# Editing a nanobody against a RelE/ParE family toxin

The target was a type II toxin-antitoxin system RelE/ParE family toxin from Hymenobacter: MSDSNGQIRSLKIYGDEFWTFYNKQNQKIQDRILWTFRLIREIPVVPEKYLKHLTGTVGLYEIRISAGSDIFRIFCFFDEGRLVIVLNGFQKKTQKTPPNEIERAERLRKQYYEDKAK

The binder began as this nanobody, numbered sequentially along its chain: QVQLVESGGGLVQAGGSLRLSCAASGRTSGIILMGWFRQAPGKEREFVAVVGWDGDDTDYAHSVKGRFTISRDNAKNTVYLQMNSLKPEDTAVYYCAVVIPVGPYRVSMYWGQGTQVTVSS

Predicted starting complex, target first:
């Protein structure tokens, strides 16, 4: 049983790609990531500046982190409505989301469901 | 454990101002972020503002940006919310929150009891 009343959301990191990204970041960015994950777990209406559907995809979302001029994105999706599966993260260097990061997220999601079916 | 005490709420006319304070006491070393949330009657608790350790890493909900200012005084372990140009839609119980690391890759969020802000038209 999660938090009292199964609360807002549970969050799970799938695989190692997110942790590889996380461990490359300085403490300020790491603190912001962990806070944003807590916000997603605790707050019913998460502002789009922190969590937004990725346009052009079926069910991929981006967790949005900024610190000063540095911009980061972490891809995730919802399993069973309340479970947020965190996939990969990257620093955003341009206005356009890199297609290879989207492809990586889709591959990780496919792998997640294949593992779940085992 | 951390204790949070909010103050400064009350009744104010639309267009008015209030300043909320929240003092943290107890095991306050390691607080990385302090923030404010609010919950209006019949609505879900929502994010208002957050500030990082160094005081200049701030962020705001869209609905309050430009009207509210968050700040912190690390010597007093206190976070403030200056609320200007208040609207009836700002009526809510305002909650202070702090974020503390509790292990590798993990943080906990601690909450105050809340202070009522009522904005009359």
């Amino acid at each position: 049983m999660s938090d009292s009343n199964g609360q807002i959301r549970s969050l799970k990191i799938y695989g190692d790609e997110f942790w590889t990204f996380y461990n490359k970041q300085n403490q300020k960015i790491q603190d912001r990531i962990l806070w944003t994950f807590r916000l997603i777990r605790e707050i019913p209406v998460v502002p789009e500046k922190y969590l937004k559907h990725l346009t052009g995809t079926v069910g991929l979302y981006e967790i949005r982190i900024s610190a000063g001029s540095d911009i980061f994105r972490i891809f995730c999706f919802f399993d069973e409505g309340r479970l947020v599966i965190v996939l990969n993260g990257f620093q955003k260097k341009t206005q356009k989301t890199p297609p290879n990061e989207i492809e990586r997220a889709e591959r990780l999601r496919k792998q997640y469901y294949e593992d779940k079916a085992k | 454990q951390v204790q949070l005490v909010e103050s400064g709420g009350g009744l104010v006319q639309a267009g008015g101002s209030l300043r909320l304070s929240c003092a943290a006491s107890g095991r306050t070393s390691g607080i990385i972020l302090m923030g404010w949330f609010r919950q209006a009657p019949g609505k879900e608790r929502e994010f208002v503002a957050v500030v990082g350790w160094d005081g200049d890493d701030t962020d705001y909900a869209h609905s309050v940006k430009g009207r509210f200012t968050i700040s912190r005084d690390n010597a007093k372990n206190t976070v403030y919310l200056q609320m200007n140009s208040l609207k009836p839609e700002d009526t809510a119980v305002y909650y202070c929150a702090v974020v503390i690391p509790v292990g590798p890759y993990r943080v906990s969020m601690y909450w105050g009891q809340g202070t009522q802000v009522t904005v009359s038209s």

All structures and effects on binding described here were inferred by computation, not observed in experiments.

1. The first mutant carried D59N in the binder's CDR2. The aspartate had rested against target K49, formed a salt bridge with it and hydrogen-bonded to target Y50. The edit was predicted to be severely damaging and was dropped. No reliable pose emerged, but asparagine probably gave up the charge pairing while offering nothing in its place.

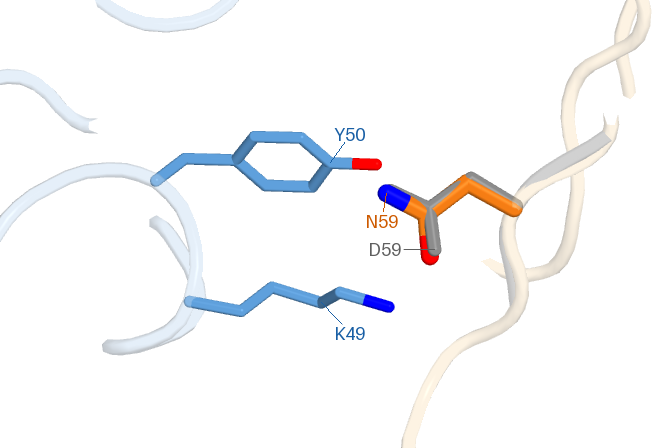
D59N overlaid on the earlier pose, with the old side chain gray, the new one orange, and target K49 and Y50 blue. Dashes in these pictures mark polar contacts in a single prediction; a bond that most other predictions lack is treated as absent in the text.

2. V99N changed a CDR3 valine that had packed against W35, a helix residue of the target. This mutant ranked worse than the parent sequence, meaning the best design so far. Its placement was uncertain, though a polar amide plausibly made a poor partner for the tryptophan ring.

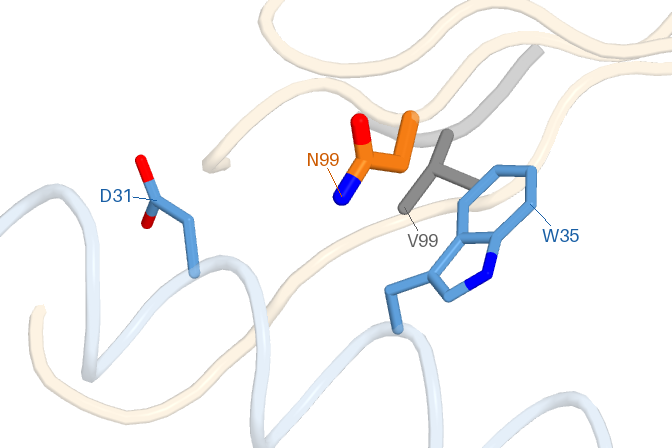
V99N beside target D31 and W35.

3. D59H replaced the binder's partner for target K49 and Y50, while V107T replaced a CDR3 valine that had touched target L34 and made a backbone hydrogen bond to target R38. The pair ranked far worse and could not be placed with confidence. Lost charge, lost nonpolar packing or both could have been responsible.

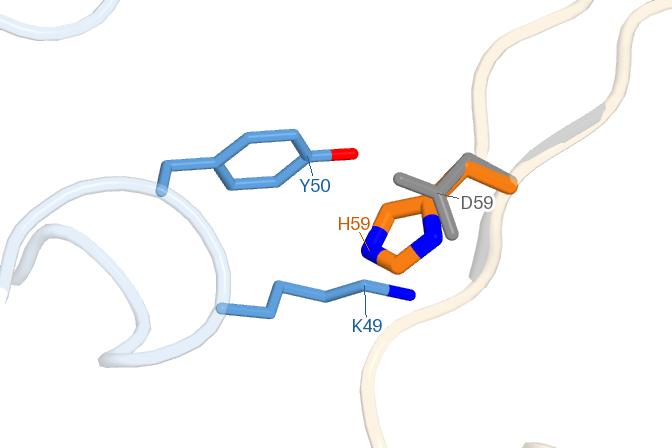
D59H overlaid on the earlier pose, near target K49 and Y50.

4. R106D reversed the charge of a CDR3 residue that had only grazed target L34. It was expected to help greatly, and this mutant became the parent sequence. D106 formed a salt bridge with target R41, suggesting that an acid suited this basic patch much better than arginine. Elsewhere, binder P104 gained a backbone hydrogen bond to target Y22 and binder E44 reached target V45, while binder Y105 lost its hydrogen bond to target N23.

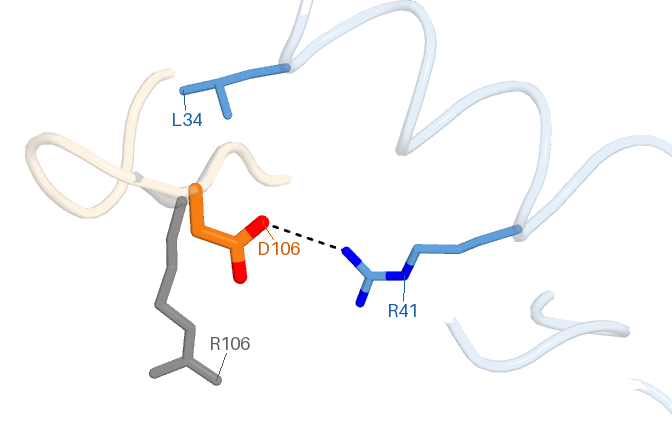
R106D with target L34 and R41.

5. D57L in CDR2 came with V107I in CDR3. D57 had touched target K28 and paired with target R32, and V107 had lain against target L34 and R38. The combination was expected to hurt badly. L57 packed against target K28, R32 and A67 and made a backbone hydrogen bond to R32, while I107 kept the valine's contacts. Losing the R32 salt bridge may have mattered, although binder D56 gained one with target K28 and neither edit was tested alone.

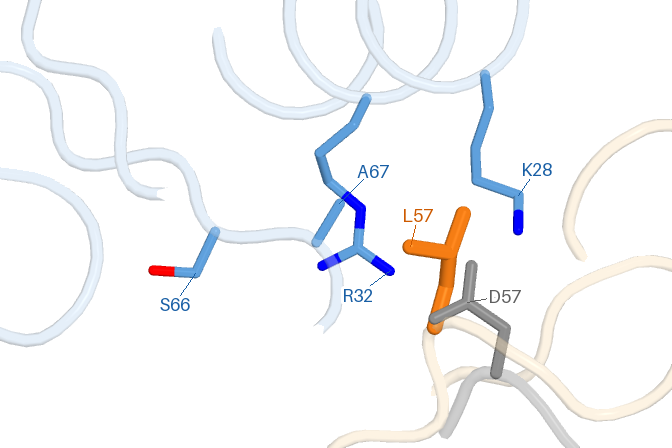
D57L among target K28, R32, S66 and A67.

6. M109D put an acid in CDR3 where methionine had leaned on target R38. The mutant ranked far worse, with no dependable pose. Methionine may have been using the nonpolar stretch of the arginine side chain, which a short aspartate would cover poorly. A nearby positive charge was evidently no guarantee that an acid would fit.

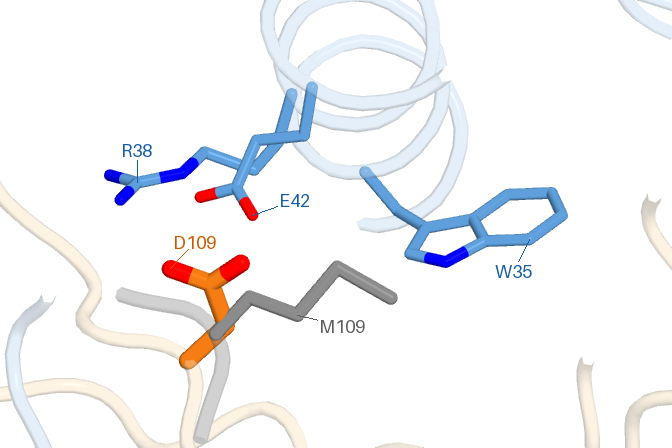
M109D overlaid on the earlier pose, with target W35, R38 and E42.

7. Y105D and M109Q altered CDR3 together. The tyrosine had packed against target W19 and Y22, and the methionine against target R38. These edits were predicted to be highly damaging. The binding geometry was unresolved, but both traded hydrophobic surface for polar groups, so either could have contributed.

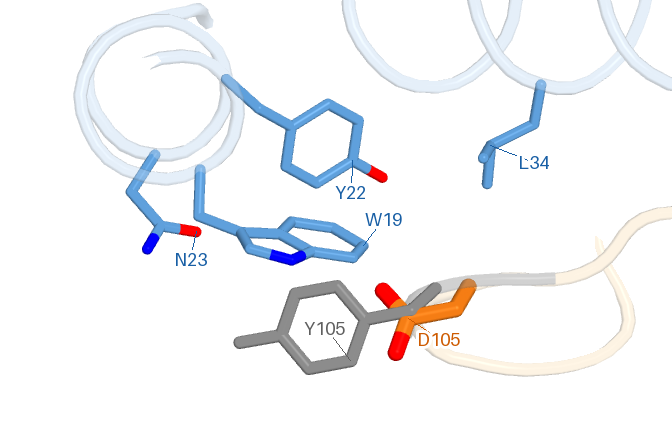
Y105D near target W19, Y22, N23 and L34.

8. P101K and G103S changed CDR3 residues that had made no consistent contact with the target. The pair was predicted to be advantageous, and both entered the parent sequence. K101 formed a salt bridge with target D31, S103 found no steady partner, and binder E44 lost touch with target V45. The new charge pair was a plausible contributor, but replacing proline and glycine could also have altered the loop's shape and flexibility.

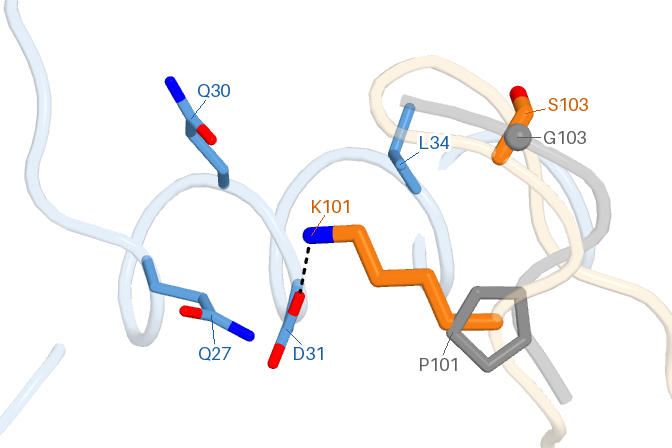
P101K and G103S with target Q27, Q30, D31 and L34.

9. L33D in CDR1 was combined with P104L in CDR3. The leucine had packed against target W35, and the proline's backbone had hydrogen-bonded to target Y22. This mutant ranked far worse. D33 still touched W35 and gained a salt bridge with target R32, and L104 kept the backbone bond. Packing around W35 shifted, however, and binder D106 lost a salt bridge with target R38. Burying a charge beside tryptophan may have been costly, as may freeing the loop from proline's constraint.

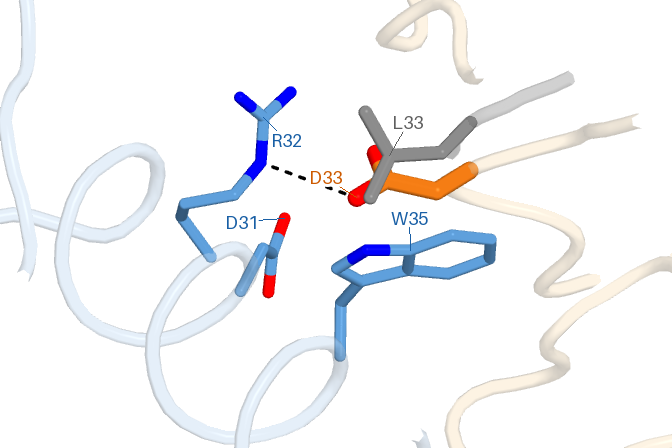
L33D beside target D31, R32 and W35.

10. K101V exchanged the CDR3 lysine that had paired with target D31. The edit was expected to hurt, so lysine stayed. Valine only brushed D31, and binder D57 lost its packing against target K28. Because binder S103 was unchanged, this result supported a contribution from the lysine itself, probably through its charge and reach.

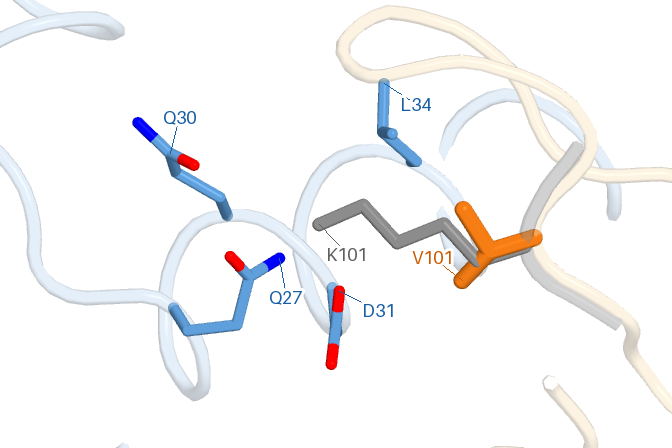
K101V with target Q27, Q30, D31 and L34.

11. V99I added a carbon to the CDR3 side chain lying against target W35. It was predicted to be tolerated, ranking about level with the parent sequence, and was not adopted. Isoleucine preserved the W35 contact, although binder D54 lost its salt bridge with target K28. Taken with V99N, this suggested that nonpolar character mattered more here than exact size.

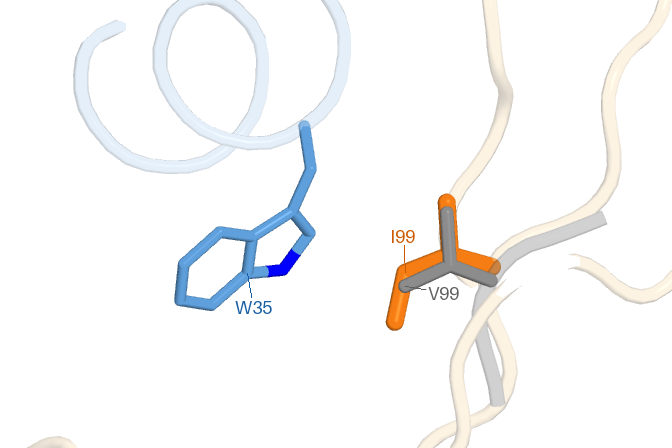
V99I next to target W35.

12. V107Y introduced an aromatic ring in CDR3, where valine had touched target L34 and bonded through its backbone to target R38. The edit was predicted to be strongly damaging. Tyrosine kept both interactions and added packing and a hydrogen bond with target D31. Farther away, binder F47 lost contact with target W35, and binder D57 lost its packing against target K28 and its backbone bond to target R32. The bulky ring may have won local contacts at the expense of the overall fit.

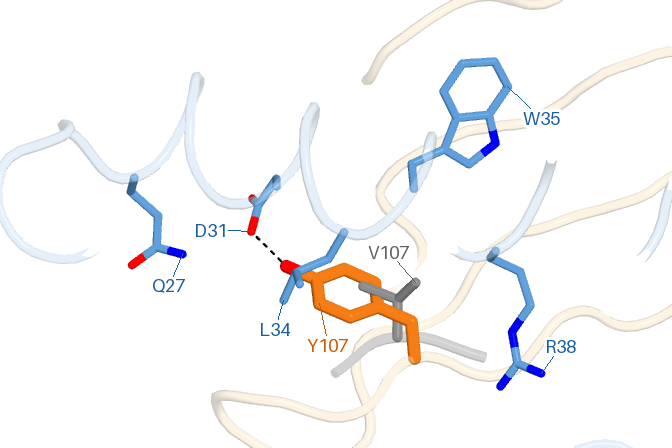
V107Y among target Q27, D31, L34, W35 and R38.

13. D59F put phenylalanine in place of the CDR2 aspartate that had engaged target K49 and Y50. The mutant ranked about the same, and the parent sequence was retained. F59 packed against target loop residues P47, K49 and Y50, while, among other shifts, binder D56 gained salt bridges with target K28 and R32. The charge at 59 therefore seemed replaceable when other interactions compensated, which asparagine apparently had not achieved.

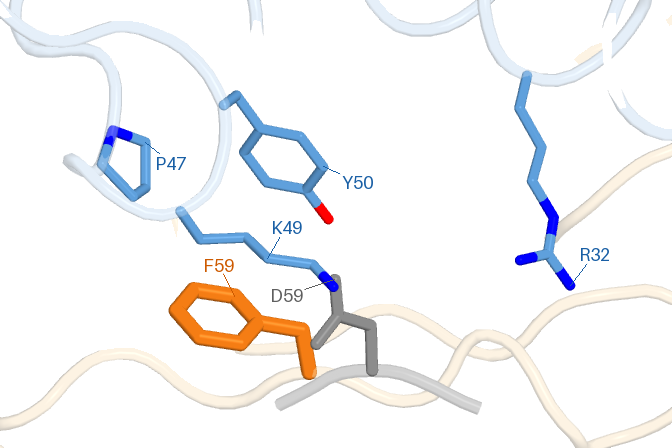
D59F with target R32, P47, K49 and Y50.

14. D57S in CDR2 accompanied Y105L in CDR3. D57 had touched target K28 and held target R32 by a salt bridge and a backbone hydrogen bond. Y105 had packed against target W19 and Y22 and hydrogen-bonded to target N23. The pair ranked worse. Serine retained only the backbone bond, and leucine only the Y22 contact, so either loss could have explained the decline.

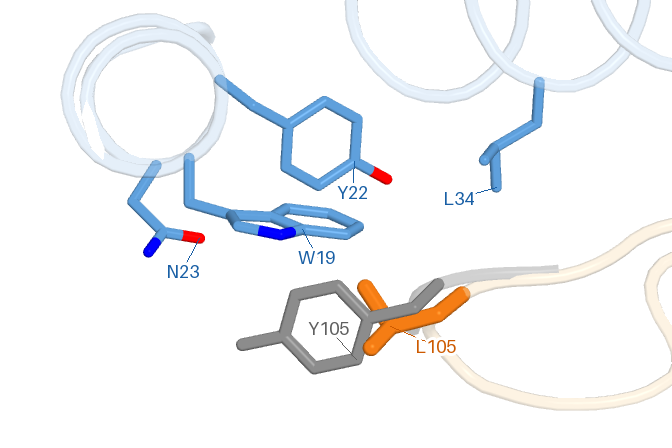
Y105L near target W19, Y22, N23 and L34.

15. G52W placed tryptophan at a CDR2 glycine that had scarcely reached target R32. The edit was expected to help and joined the parent sequence. W52 packed against target D31, R32 and W35, probably filling space that glycine had left open along the helix. The salt bridge to target K28 passed from binder D54 to D57, which lost its backbone bond to R32, and binder M109 and W111 gained contacts with target E42.

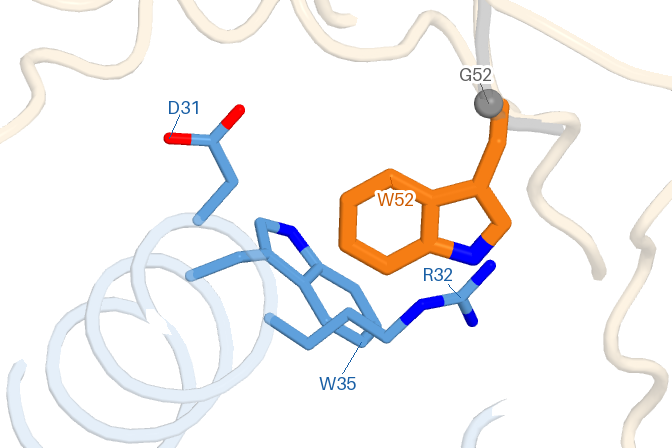
G52W beside target D31, R32 and W35.

16. D57E lengthened the CDR2 acid that had formed salt bridges with target K28 and R32. It was predicted to be tolerated but brought no clear gain, so aspartate remained. Glutamate kept the R32 bridge and traded the K28 bridge for a hydrogen bond to the backbone of target G68, apparently an even exchange.

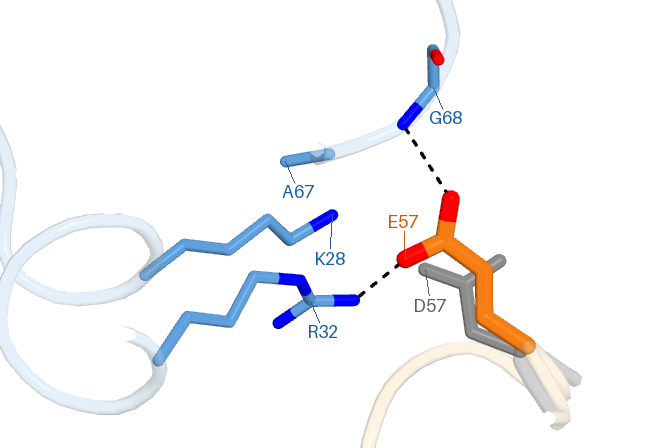
D57E with target K28, R32, A67 and G68.

17. L33R in CDR1 was paired with Y105L in CDR3. L33 had lain against target W35, and Y105 had engaged target W19, Y22 and N23. The mutant ranked far worse. R33 still touched W35, but binder W52 no longer did, and L105 reached only Y22. Both a disturbed W35 patch and the missing tyrosine ring may have counted, though their shares could not be separated.

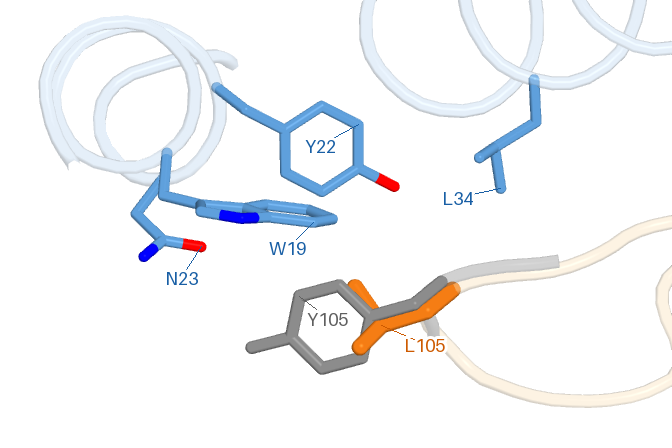
Y105L with target W19, Y22, N23 and L34.

The best design was mutant 15, which carried G52W, P101K, G103S and R106D. It ranked far better than the starting nanobody, and its interface was predicted with confidence.

Its sequence was: QVQLVESGGGLVQAGGSLRLSCAASGRTSGIILMGWFRQAPGKEREFVAVVWWDGDDTDYAHSVKGRFTISRDNAKNTVYLQMNSLKPEDTAVYYCAVVIKVSPYDVSMYWGQGTQVTVSS

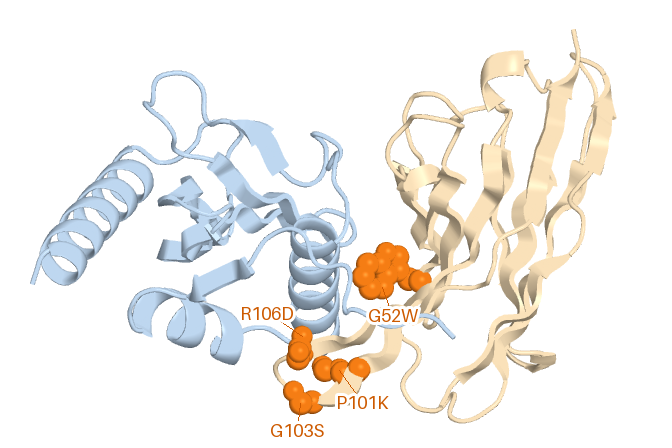
The whole final complex, with the target pale blue, the binder pale orange and the side chains changed from the start as orange spheres.

For this target, the predictions favored a hydrophobic cluster around its W35, built from binder L33, F47, V50, W52 and V99. Position 52 had room for tryptophan, and position 99 accepted valine or isoleucine. They also favored keeping binder Y105 against target W19, Y22 and N23, a compact V107 against target L34 and R38, and M109 along target R38. Framework residues F37, E44, F47 and W111 covered the target's loop around I43 to Y50, although none was edited.

Around that core, the predictions favored matched charges: binder D106 for target R38 and R41, binder K101 for target D31, and either acid at binder position 57 for target R32. Binder position 59 could meet target K49 and Y50 with aspartate's polar bonds or phenylalanine's packing.

The binder edits to avoid, by these predictions, were asparagine at 59 or 99, aspartate at 109 and tyrosine at 107. Charges at 33, uncharged residues at 57 and replacements for Y105 also looked unfavorable, but appeared only alongside other edits. Overall, the favored designs added interactions at positions that had been contributing little contact, while leaving the existing hydrophobic core in place.